Side-chain substitutions in a minibinder against a Collinsella tanakaei histidine phosphatase family protein

The starting design is a 63-residue minibinder that sets three strands and a helix against a histidine phosphatase family protein from Collinsella tanakaei. All structures and binding effects described here are computed, and none was measured in an experiment.

Target sequence: MIKKLILVRHGKAQGLQPGQSDFDRALTDEARSVLASVDGFMRSFYLLDAHSASHATLWSSPAVRAMQTAHEVDLALGAGHDIVPVDSIWEQDADTFADQIAATDADCLIAVGHIPMLNDMIERLCGVELSLKPGGMAAIDMDETGRTGELEWFVQGPAID

Starting design: MELGVRRELRDRRGVEYVAVPYVGGTYVYFARKKEEKYIRKVEEYLEFAEERRRRRRERRRRR

Here is the predicted structure of the unmutated complex.
């Protein structure tokens, strides 16, 4: 059972280039810089207790932009976390992802992914309708079922020019 | 601390949320029942960010 679930939308990505797959789209340089700054994930994870931050399990869509975002999450948490690629997040397979969450034991799970699935998952779990911007995240206190929870806090992604 | 209602968060269960300004040109939202906890954290981080800016200015000036 997961006690605390944090859902993170990847940072702003570059536009699709000719011949490039969507999977390979990278974060913009500005997005990486802002997420690494005091205006980025440092301010977001200040809301998280120290135990959760240091012992977090970190999942990510395997897409390049999500893995790059997860790297910035790891750094903001003090570095040293393994980033586990999870295909259901890339595929936006909400049912598989929900089953994986329910079957996992962790004090804190952080998952980096994409919309619309992350928004749909927050609504499924909490009954709260919200729209994540790039770099935005929602923290959910999960109940004993591992299938529902309560939104504890939500912080949007930092403004990017 | 000022409280605000933001359209981007809609709760169908009747839980009340508060929104406060935060760094990064955005707001943080938290459940009203946890207001004291999270307002304190927000204030601490705002102070940290201001202190860091102040120390950076002092280093640039050099005594």
């Amino acid at each position: 059972m997961i006690k605390k679930l944090i859902l993170v939308r990847h940072g702003k990505a570059q536009g699709l280039q000719p011949g490039q797959s969507d999977f390979d789209r990278a974060l913009t340089d500005e997005a990486r810089s802002v997420l690494a700054s005091v205006d980025g994930f440092m301010r977001s994870f200040y809301l998280l207790d120290a135990h959760s931050a240091s012992h977090a399990t970190l999942w990510s869509s395997p897409a390049v932009r999500a893995m790059q975002t997860a790297h910035e999450v790891d750094l903001a948490l003090g570095a040293g976390h393994d980033i586990v690629p999870v295909d259901s997040i890339w595929e936006q397979d909400a049912d598989t992802f929900a089953d994986q969450i329910a079957a996992t034991d962790a004090d804190c799970l952080i998952a980096v992914g994409h919309i619309p699935m992350l928004n749909d998952m927050i609504e499924r779990l909490c009954g709260v309708e919200l729209s994540l911007k790039p770099g935005g995240m929602a923290a959910i206190d999960m109940d004993e079922t591992g299938r529902t929870g309560e939104l504890e806090w939500f912080v949007q992604g930092p403004a990017i020019d | 601390m000022e409280l605000g209602v933001r359209r981007e968060l809609r709760d169908r269960r009747g839980v009340e949320y508060v929104a406060v300004p935060y760094v990064g040109g955005t707001y943080v939202y938290f459940a009203r029942k946890k207001e004291e906890k999270y307002i304190r954290k927000v204030e601490e981080y705002l102070e940290f960010a201001e202190e860091r800016r102040r120390r950076r200015r002092e280093r640039r000036r050099r005594r």

The binder's third strand pairs with a target strand through backbone hydrogen bonds to Glu152 and Phe154. Its first strand lies along target residues 128 to 130, and its helix covers target Val38, Met42, Tyr46 and Leu47. This design is the initial running best, and each new design is built from the running best and compared with it.

With Ala19Val + Pro21Lys + Arg52Tyr, computed binding goes down sharply. Binder positions 19 and 21 have no lasting target contact before or after, while Tyr52 keeps the arginine's contact with target Val38 and adds Met42. However, binder Tyr22 and Val23 lose their hydrogen bonds to target Arg43. The second-strand substitutions may disturb that segment, though their effects are not isolated.

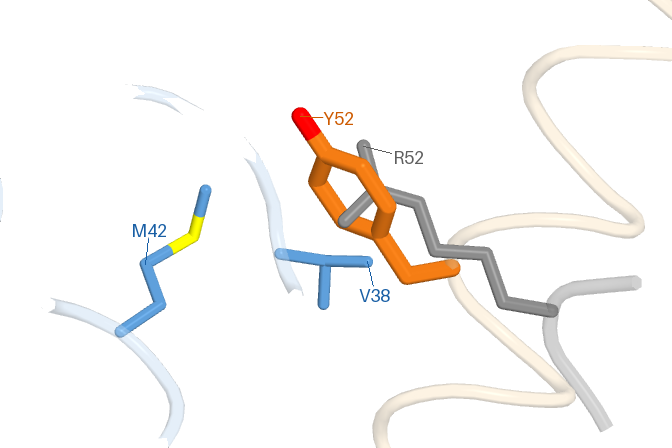
Arg52Tyr, with the old side chain in gray, the new one in orange, and target Val38 and Met42 in blue. The close-ups each come from a single predicted structure, whose polar contacts are dashed; the text goes by what most predictions agree on, which may be fewer bonds.

Arg56Lys leaves computed binding about the same. Neither side chain engages the target steadily from this helix position, and the positive charge is preserved.

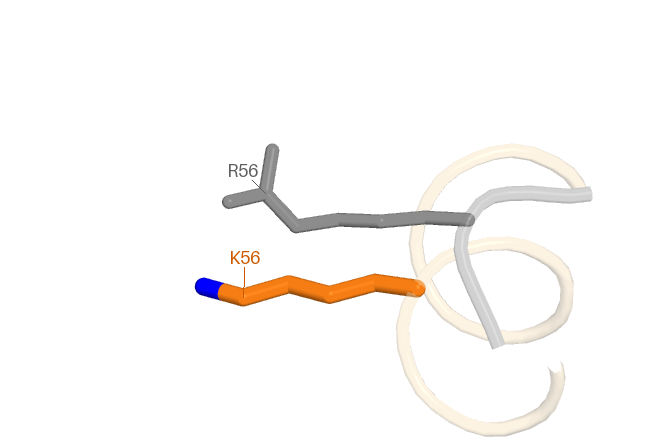
Arg56Lys, with no target residue near enough to draw.

Leu9Val + Gly24Asp + Lys41Gly is predicted to bind far more weakly. Originally, Leu9 rests on target Val128 and Leu130, Gly24 bonds to the backbone of target Ala159, and Lys41 lies against target Tyr46 and Leu47. The variant cannot be placed reliably. Aspartate might strain a loop suited to glycine, or the new glycine might loosen the helix.

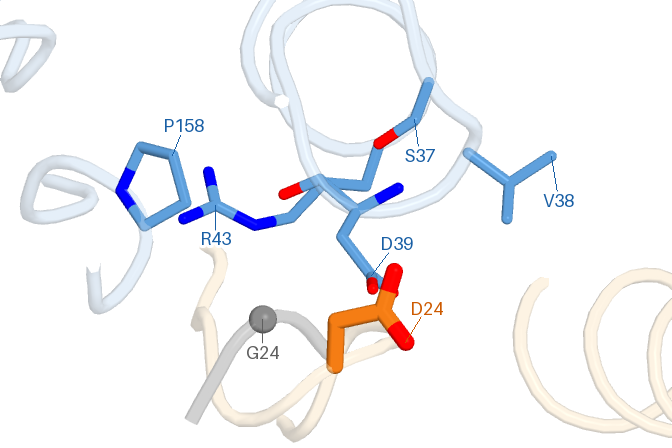
Gly24Asp laid onto the earlier design's pose, near target Val38, Asp39, Arg43 and Pro158.

Leu9Ile + Arg10Val + Arg12Tyr makes little difference to computed binding. Binder positions 9 and 10 let go of target residues 128 to 130, and position 12 trades a salt bridge to target Glu123 and a backbone bond to Gly127 for simple contact with Gly127. This edge of the interface seems to contribute little.

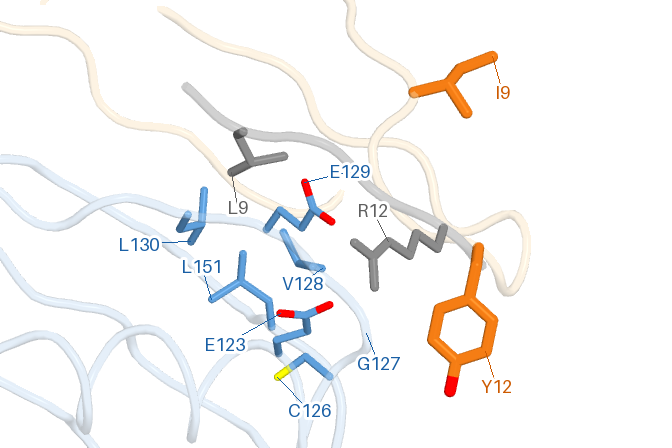
Arg12Tyr and Leu9Ile beside target Glu123, Gly127, Val128 and Leu130.

Arg12Tyr alone is also predicted to bind about as tightly as the running best. The loop tyrosine keeps the backbone bond to target Gly127 and leans on Cys126 and Gly127. The lost salt bridge to target Glu123 is probably either minor or offset by the new contacts.

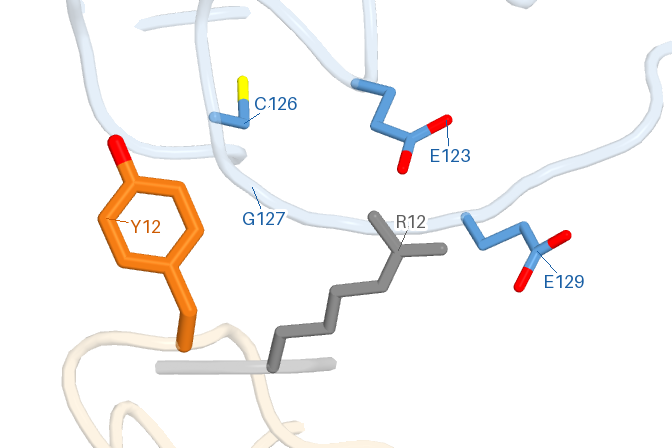
Arg12Tyr with target Glu123, Cys126, Gly127 and Glu129.

Gly24Asp + Thr26Gly + Tyr38Gln sends computed binding far down. The original residues meet target Ala159, Gln156 and the Leu47, Glu152 and Trp153 patch, respectively, and no dependable arrangement emerges for their replacements. Gly24Asp again accompanies a large loss, which makes it a suspect without proving it responsible.

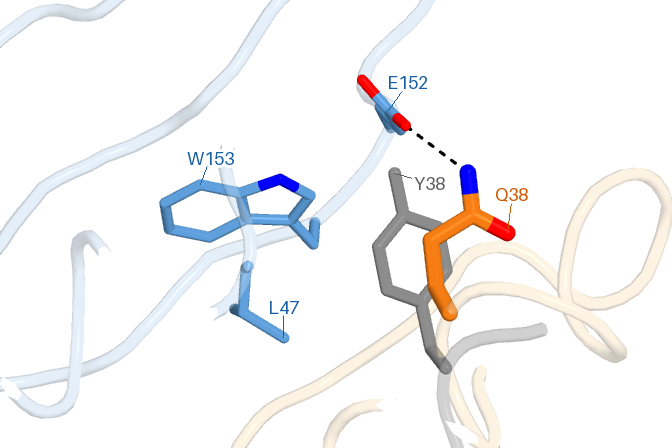
Tyr38Gln with target Leu47, Glu152 and Trp153.

Tyr38Arg is predicted to bind much more weakly. On the binder helix, tyrosine covers target Leu47, Glu152 and Trp153 and hydrogen bonds to Glu152. Arginine forms a salt bridge with Glu152 but leaves Trp153 and approaches the positive target Lys4, while binder Lys34 and Lys37 lose their own bridges to Glu152. The likely problem is too much positive charge in one place.

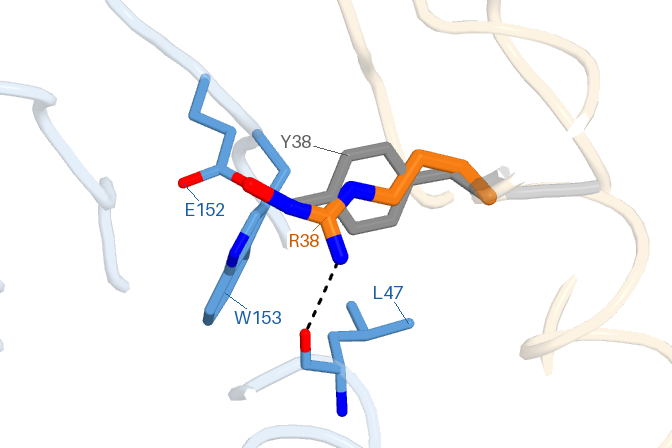
Tyr38Arg with target Leu47, Glu152 and Trp153.

With Ala31Pro, computed binding goes up, and this design becomes the running best. Alanine in the third strand makes a backbone hydrogen bond to target Glu152, whereas proline, which has no amide hydrogen, rests against that residue. Binder Tyr17 also loses a bond to target Leu151, so the contacts do not explain the gain. Proline may help by holding the backbone in a suitable shape.

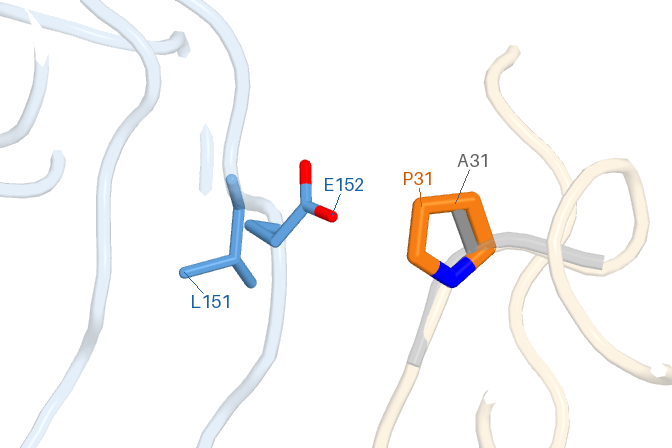
Ala31Pro beside target Leu151 and Glu152.

Tyr38Asn, added to the Pro31 design, leaves computed binding essentially level. Asparagine gives up the ring's contacts with target Leu47 and Trp153 and bonds to the backbone of Glu152. An aromatic ring thus appears optional here, consistent with charge being the trouble with arginine.

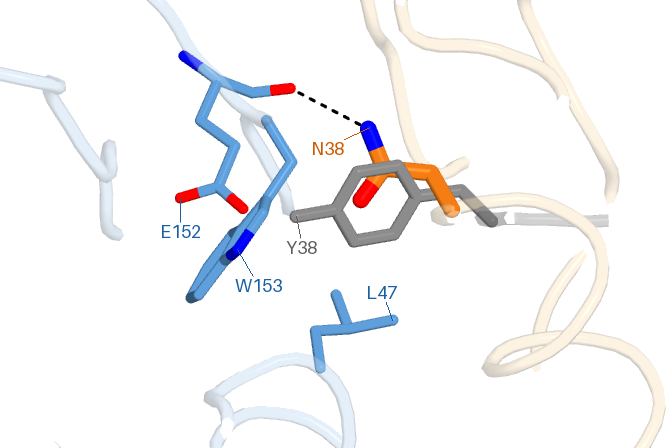
Tyr38Asn with target Leu47, Glu152 and Trp153.

Asp11Ile + Tyr22Thr + Arg53Phe is predicted to bind far more weakly. Binder position 11 leaves target Val128, and position 53 loses its salt bridge to target Asp39. Thr22 in the second strand still bonds to target Arg43 but lacks the tyrosine's reach to Leu47. The whole binder shifts, perhaps because several separate supports go at once.

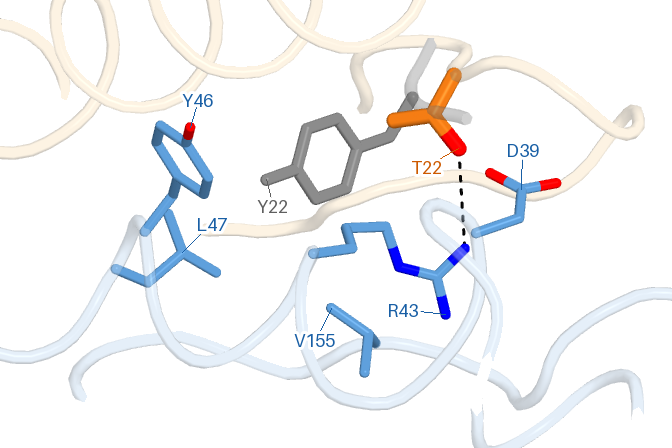
Tyr22Thr among target Asp39, Arg43, Tyr46, Leu47 and Val155.

For Val28Ala, computed binding holds steady. Valine in the third strand sits against target Val155, while alanine only grazes Leu47, Phe154 and Val155. A new hydrogen bond from binder Thr26 to the backbone of target Gly157 may compensate.

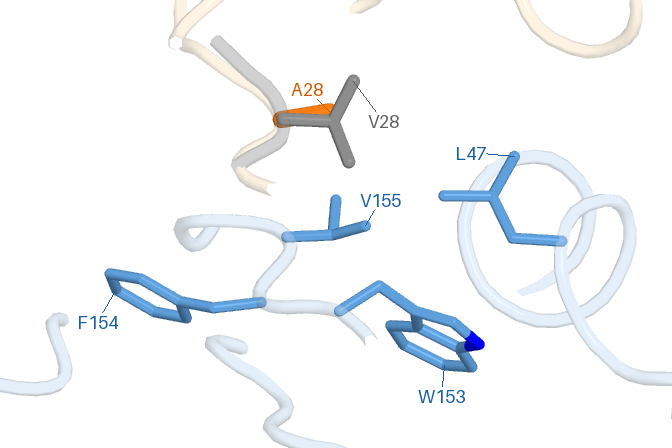
Val28Ala facing target Leu47, Trp153, Phe154 and Val155.

Leu9Ile brings no appreciable change in computed binding. Both side chains contact target Val128 from the first strand, suggesting that the branching of the hydrophobic group matters little.

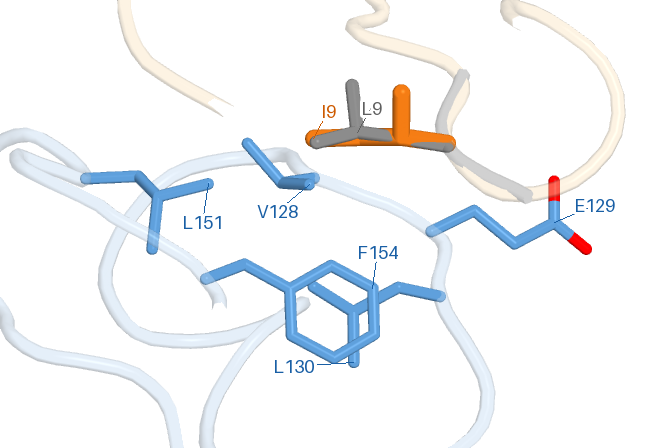
Leu9Ile near target Val128, Leu130, Leu151 and Phe154.

With Gly24Tyr + Phe30His + Tyr45His, computed binding goes down steeply. Beforehand, Gly24 bonds to target Ala159, Phe30 only skims target Glu152 and Trp153, and Tyr45 nestles among target Val38, Met42, Arg43 and Tyr46. The variant's placement is too uncertain to assign contacts. Crowding the loop or shrinking the well-surrounded tyrosine could each be costly.

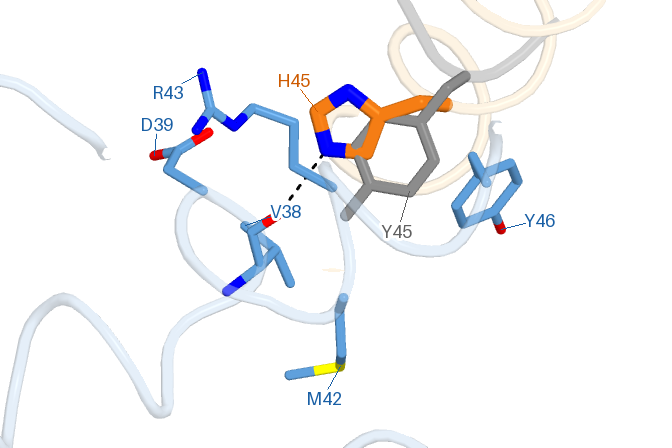
Tyr45His among target Val38, Asp39, Met42, Arg43 and Tyr46.

Phe48Trp is predicted to bind about as well as the running best. The larger ring on the helix keeps contact with target Met42 and extends to Val38, but covering more of this hydrophobic patch brings no evident benefit.

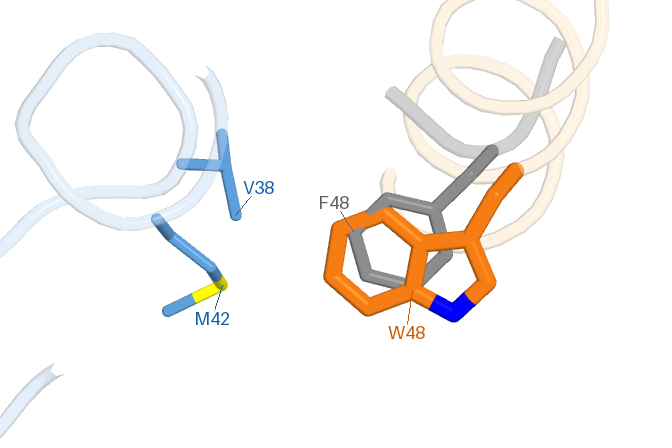
Phe48Trp beside target Val38 and Met42.

Pro21Glu + Tyr29Ala + Tyr38Phe is predicted to bind much more weakly. Binder position 21 still has no lasting contact, Ala29 retains its contact and backbone bond with target Phe154, and Phe38 keeps the ring contacts but cannot hydrogen bond to target Glu152. Some first-strand contacts also disappear. The missing hydroxyl, the smaller residue at 29 or a structural role for Pro21 could each account for the drop.

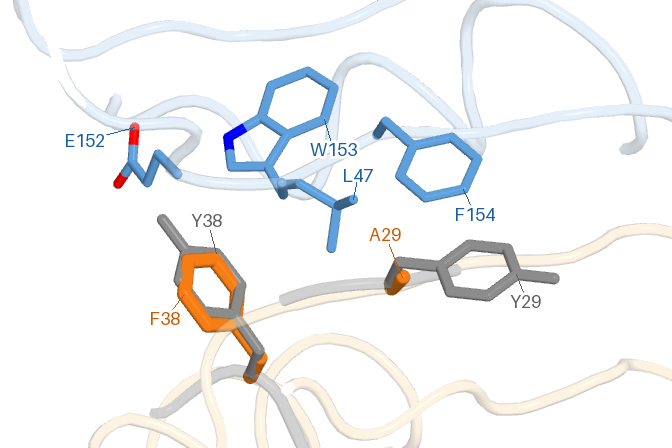
Tyr38Phe and Tyr29Ala with target Leu47, Glu152, Trp153 and Phe154.

Tyr29Met + Phe48Val + Arg52Asp is predicted to bind more tightly, and these substitutions join Ala31Pro in the running best. Met29 preserves the contact and backbone bond with target Phe154 and also reaches Leu130, plausibly because its flexible, nonpolar chain fits between them. Val48 leaves target Met42, while Asp52 stays against target Val38. Elsewhere, binder Thr26 and Tyr27 gain contacts with target Gly157 and Phe154, respectively, as the first strand sheds some of its own. A better-seated third strand may explain the gain, but no single substitution can take the credit.

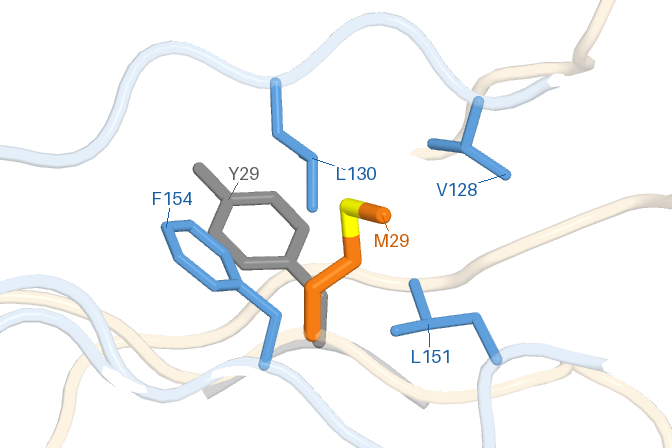
Tyr29Met with target Val128, Leu130, Leu151 and Phe154.

Thr26Ser leaves computed binding about where it is. Threonine touches target Gln156 and Gly157 and bonds to the Gly157 backbone, whereas serine bonds to target Arg43 and the Gln156 backbone. Either small hydroxyl side chain seems able to find a partner here.

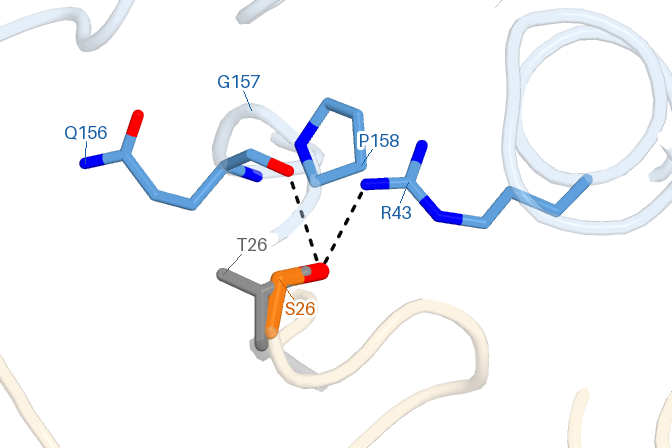
Thr26Ser near target Arg43, Gln156, Gly157 and Pro158.

Val28Ala, now made in the design carrying Met29, again has little effect on computed binding. Firm contact with target Val155 gives way to glancing contact with Leu47, Phe154 and Val155. The agreement between two backgrounds suggests that valine's extra bulk is dispensable.

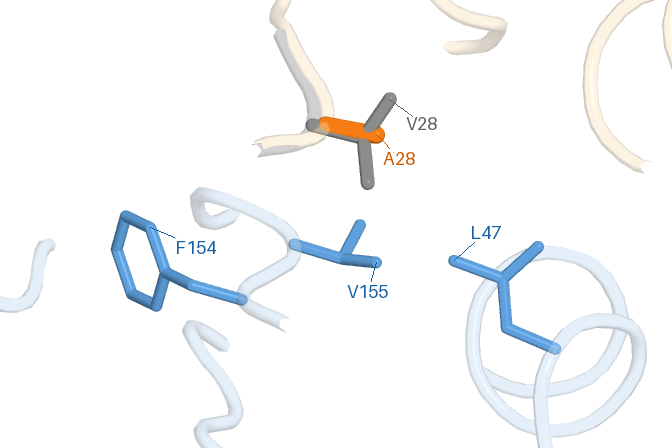
Val28Ala facing target Leu47, Phe154 and Val155.

The best design overall carries Tyr29Met + Ala31Pro + Phe48Val + Arg52Asp. It has a confidently modelled interface and is predicted to bind far more tightly than the starting design.

Final design: MELGVRRELRDRRGVEYVAVPYVGGTYVMFPRKKEEKYIRKVEEYLEVAEEDRRRRRERRRRR

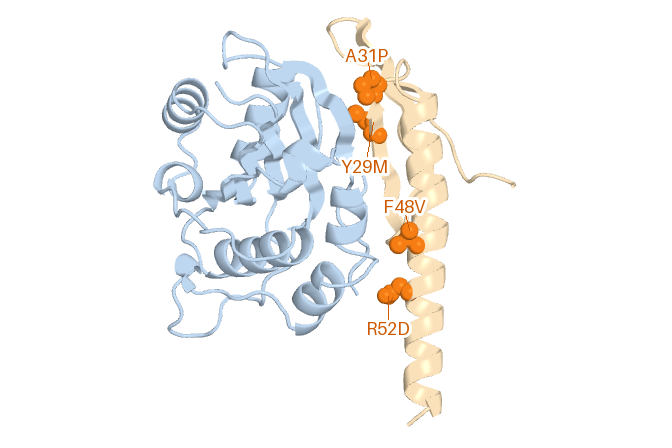
The final complex, with the target in pale blue, the binder in pale orange, and side chains that differ from the start as orange spheres.

The predictions favor a binder whose third strand follows target residues 152 to 157, with backbone bonds to Phe154 and Gln156. Proline is favored at binder position 31, and methionine at 29, spanning target Leu130 and Phe154, is favored in combination with binder Val48 and Asp52. Position 26 accepts either small hydroxyl side chain, and 28 either valine or alanine. Binder Tyr22 and Tyr45 supply aromatic rings and hydrogen bonds around the target helix bearing Arg43, while binder Lys34 and Lys37 pair with target Glu152. Beside them, position 38 suits a neutral hydrogen-bonding residue, tyrosine or asparagine.

The clearest thing to avoid is arginine at binder position 38. The predictions also favor keeping binder Pro21, Tyr22, Gly24 and Tyr45, although that evidence comes only from combined substitutions. The single substitutions at binder positions 9, 12, 48 and 56 are tolerated but offer no predicted gain.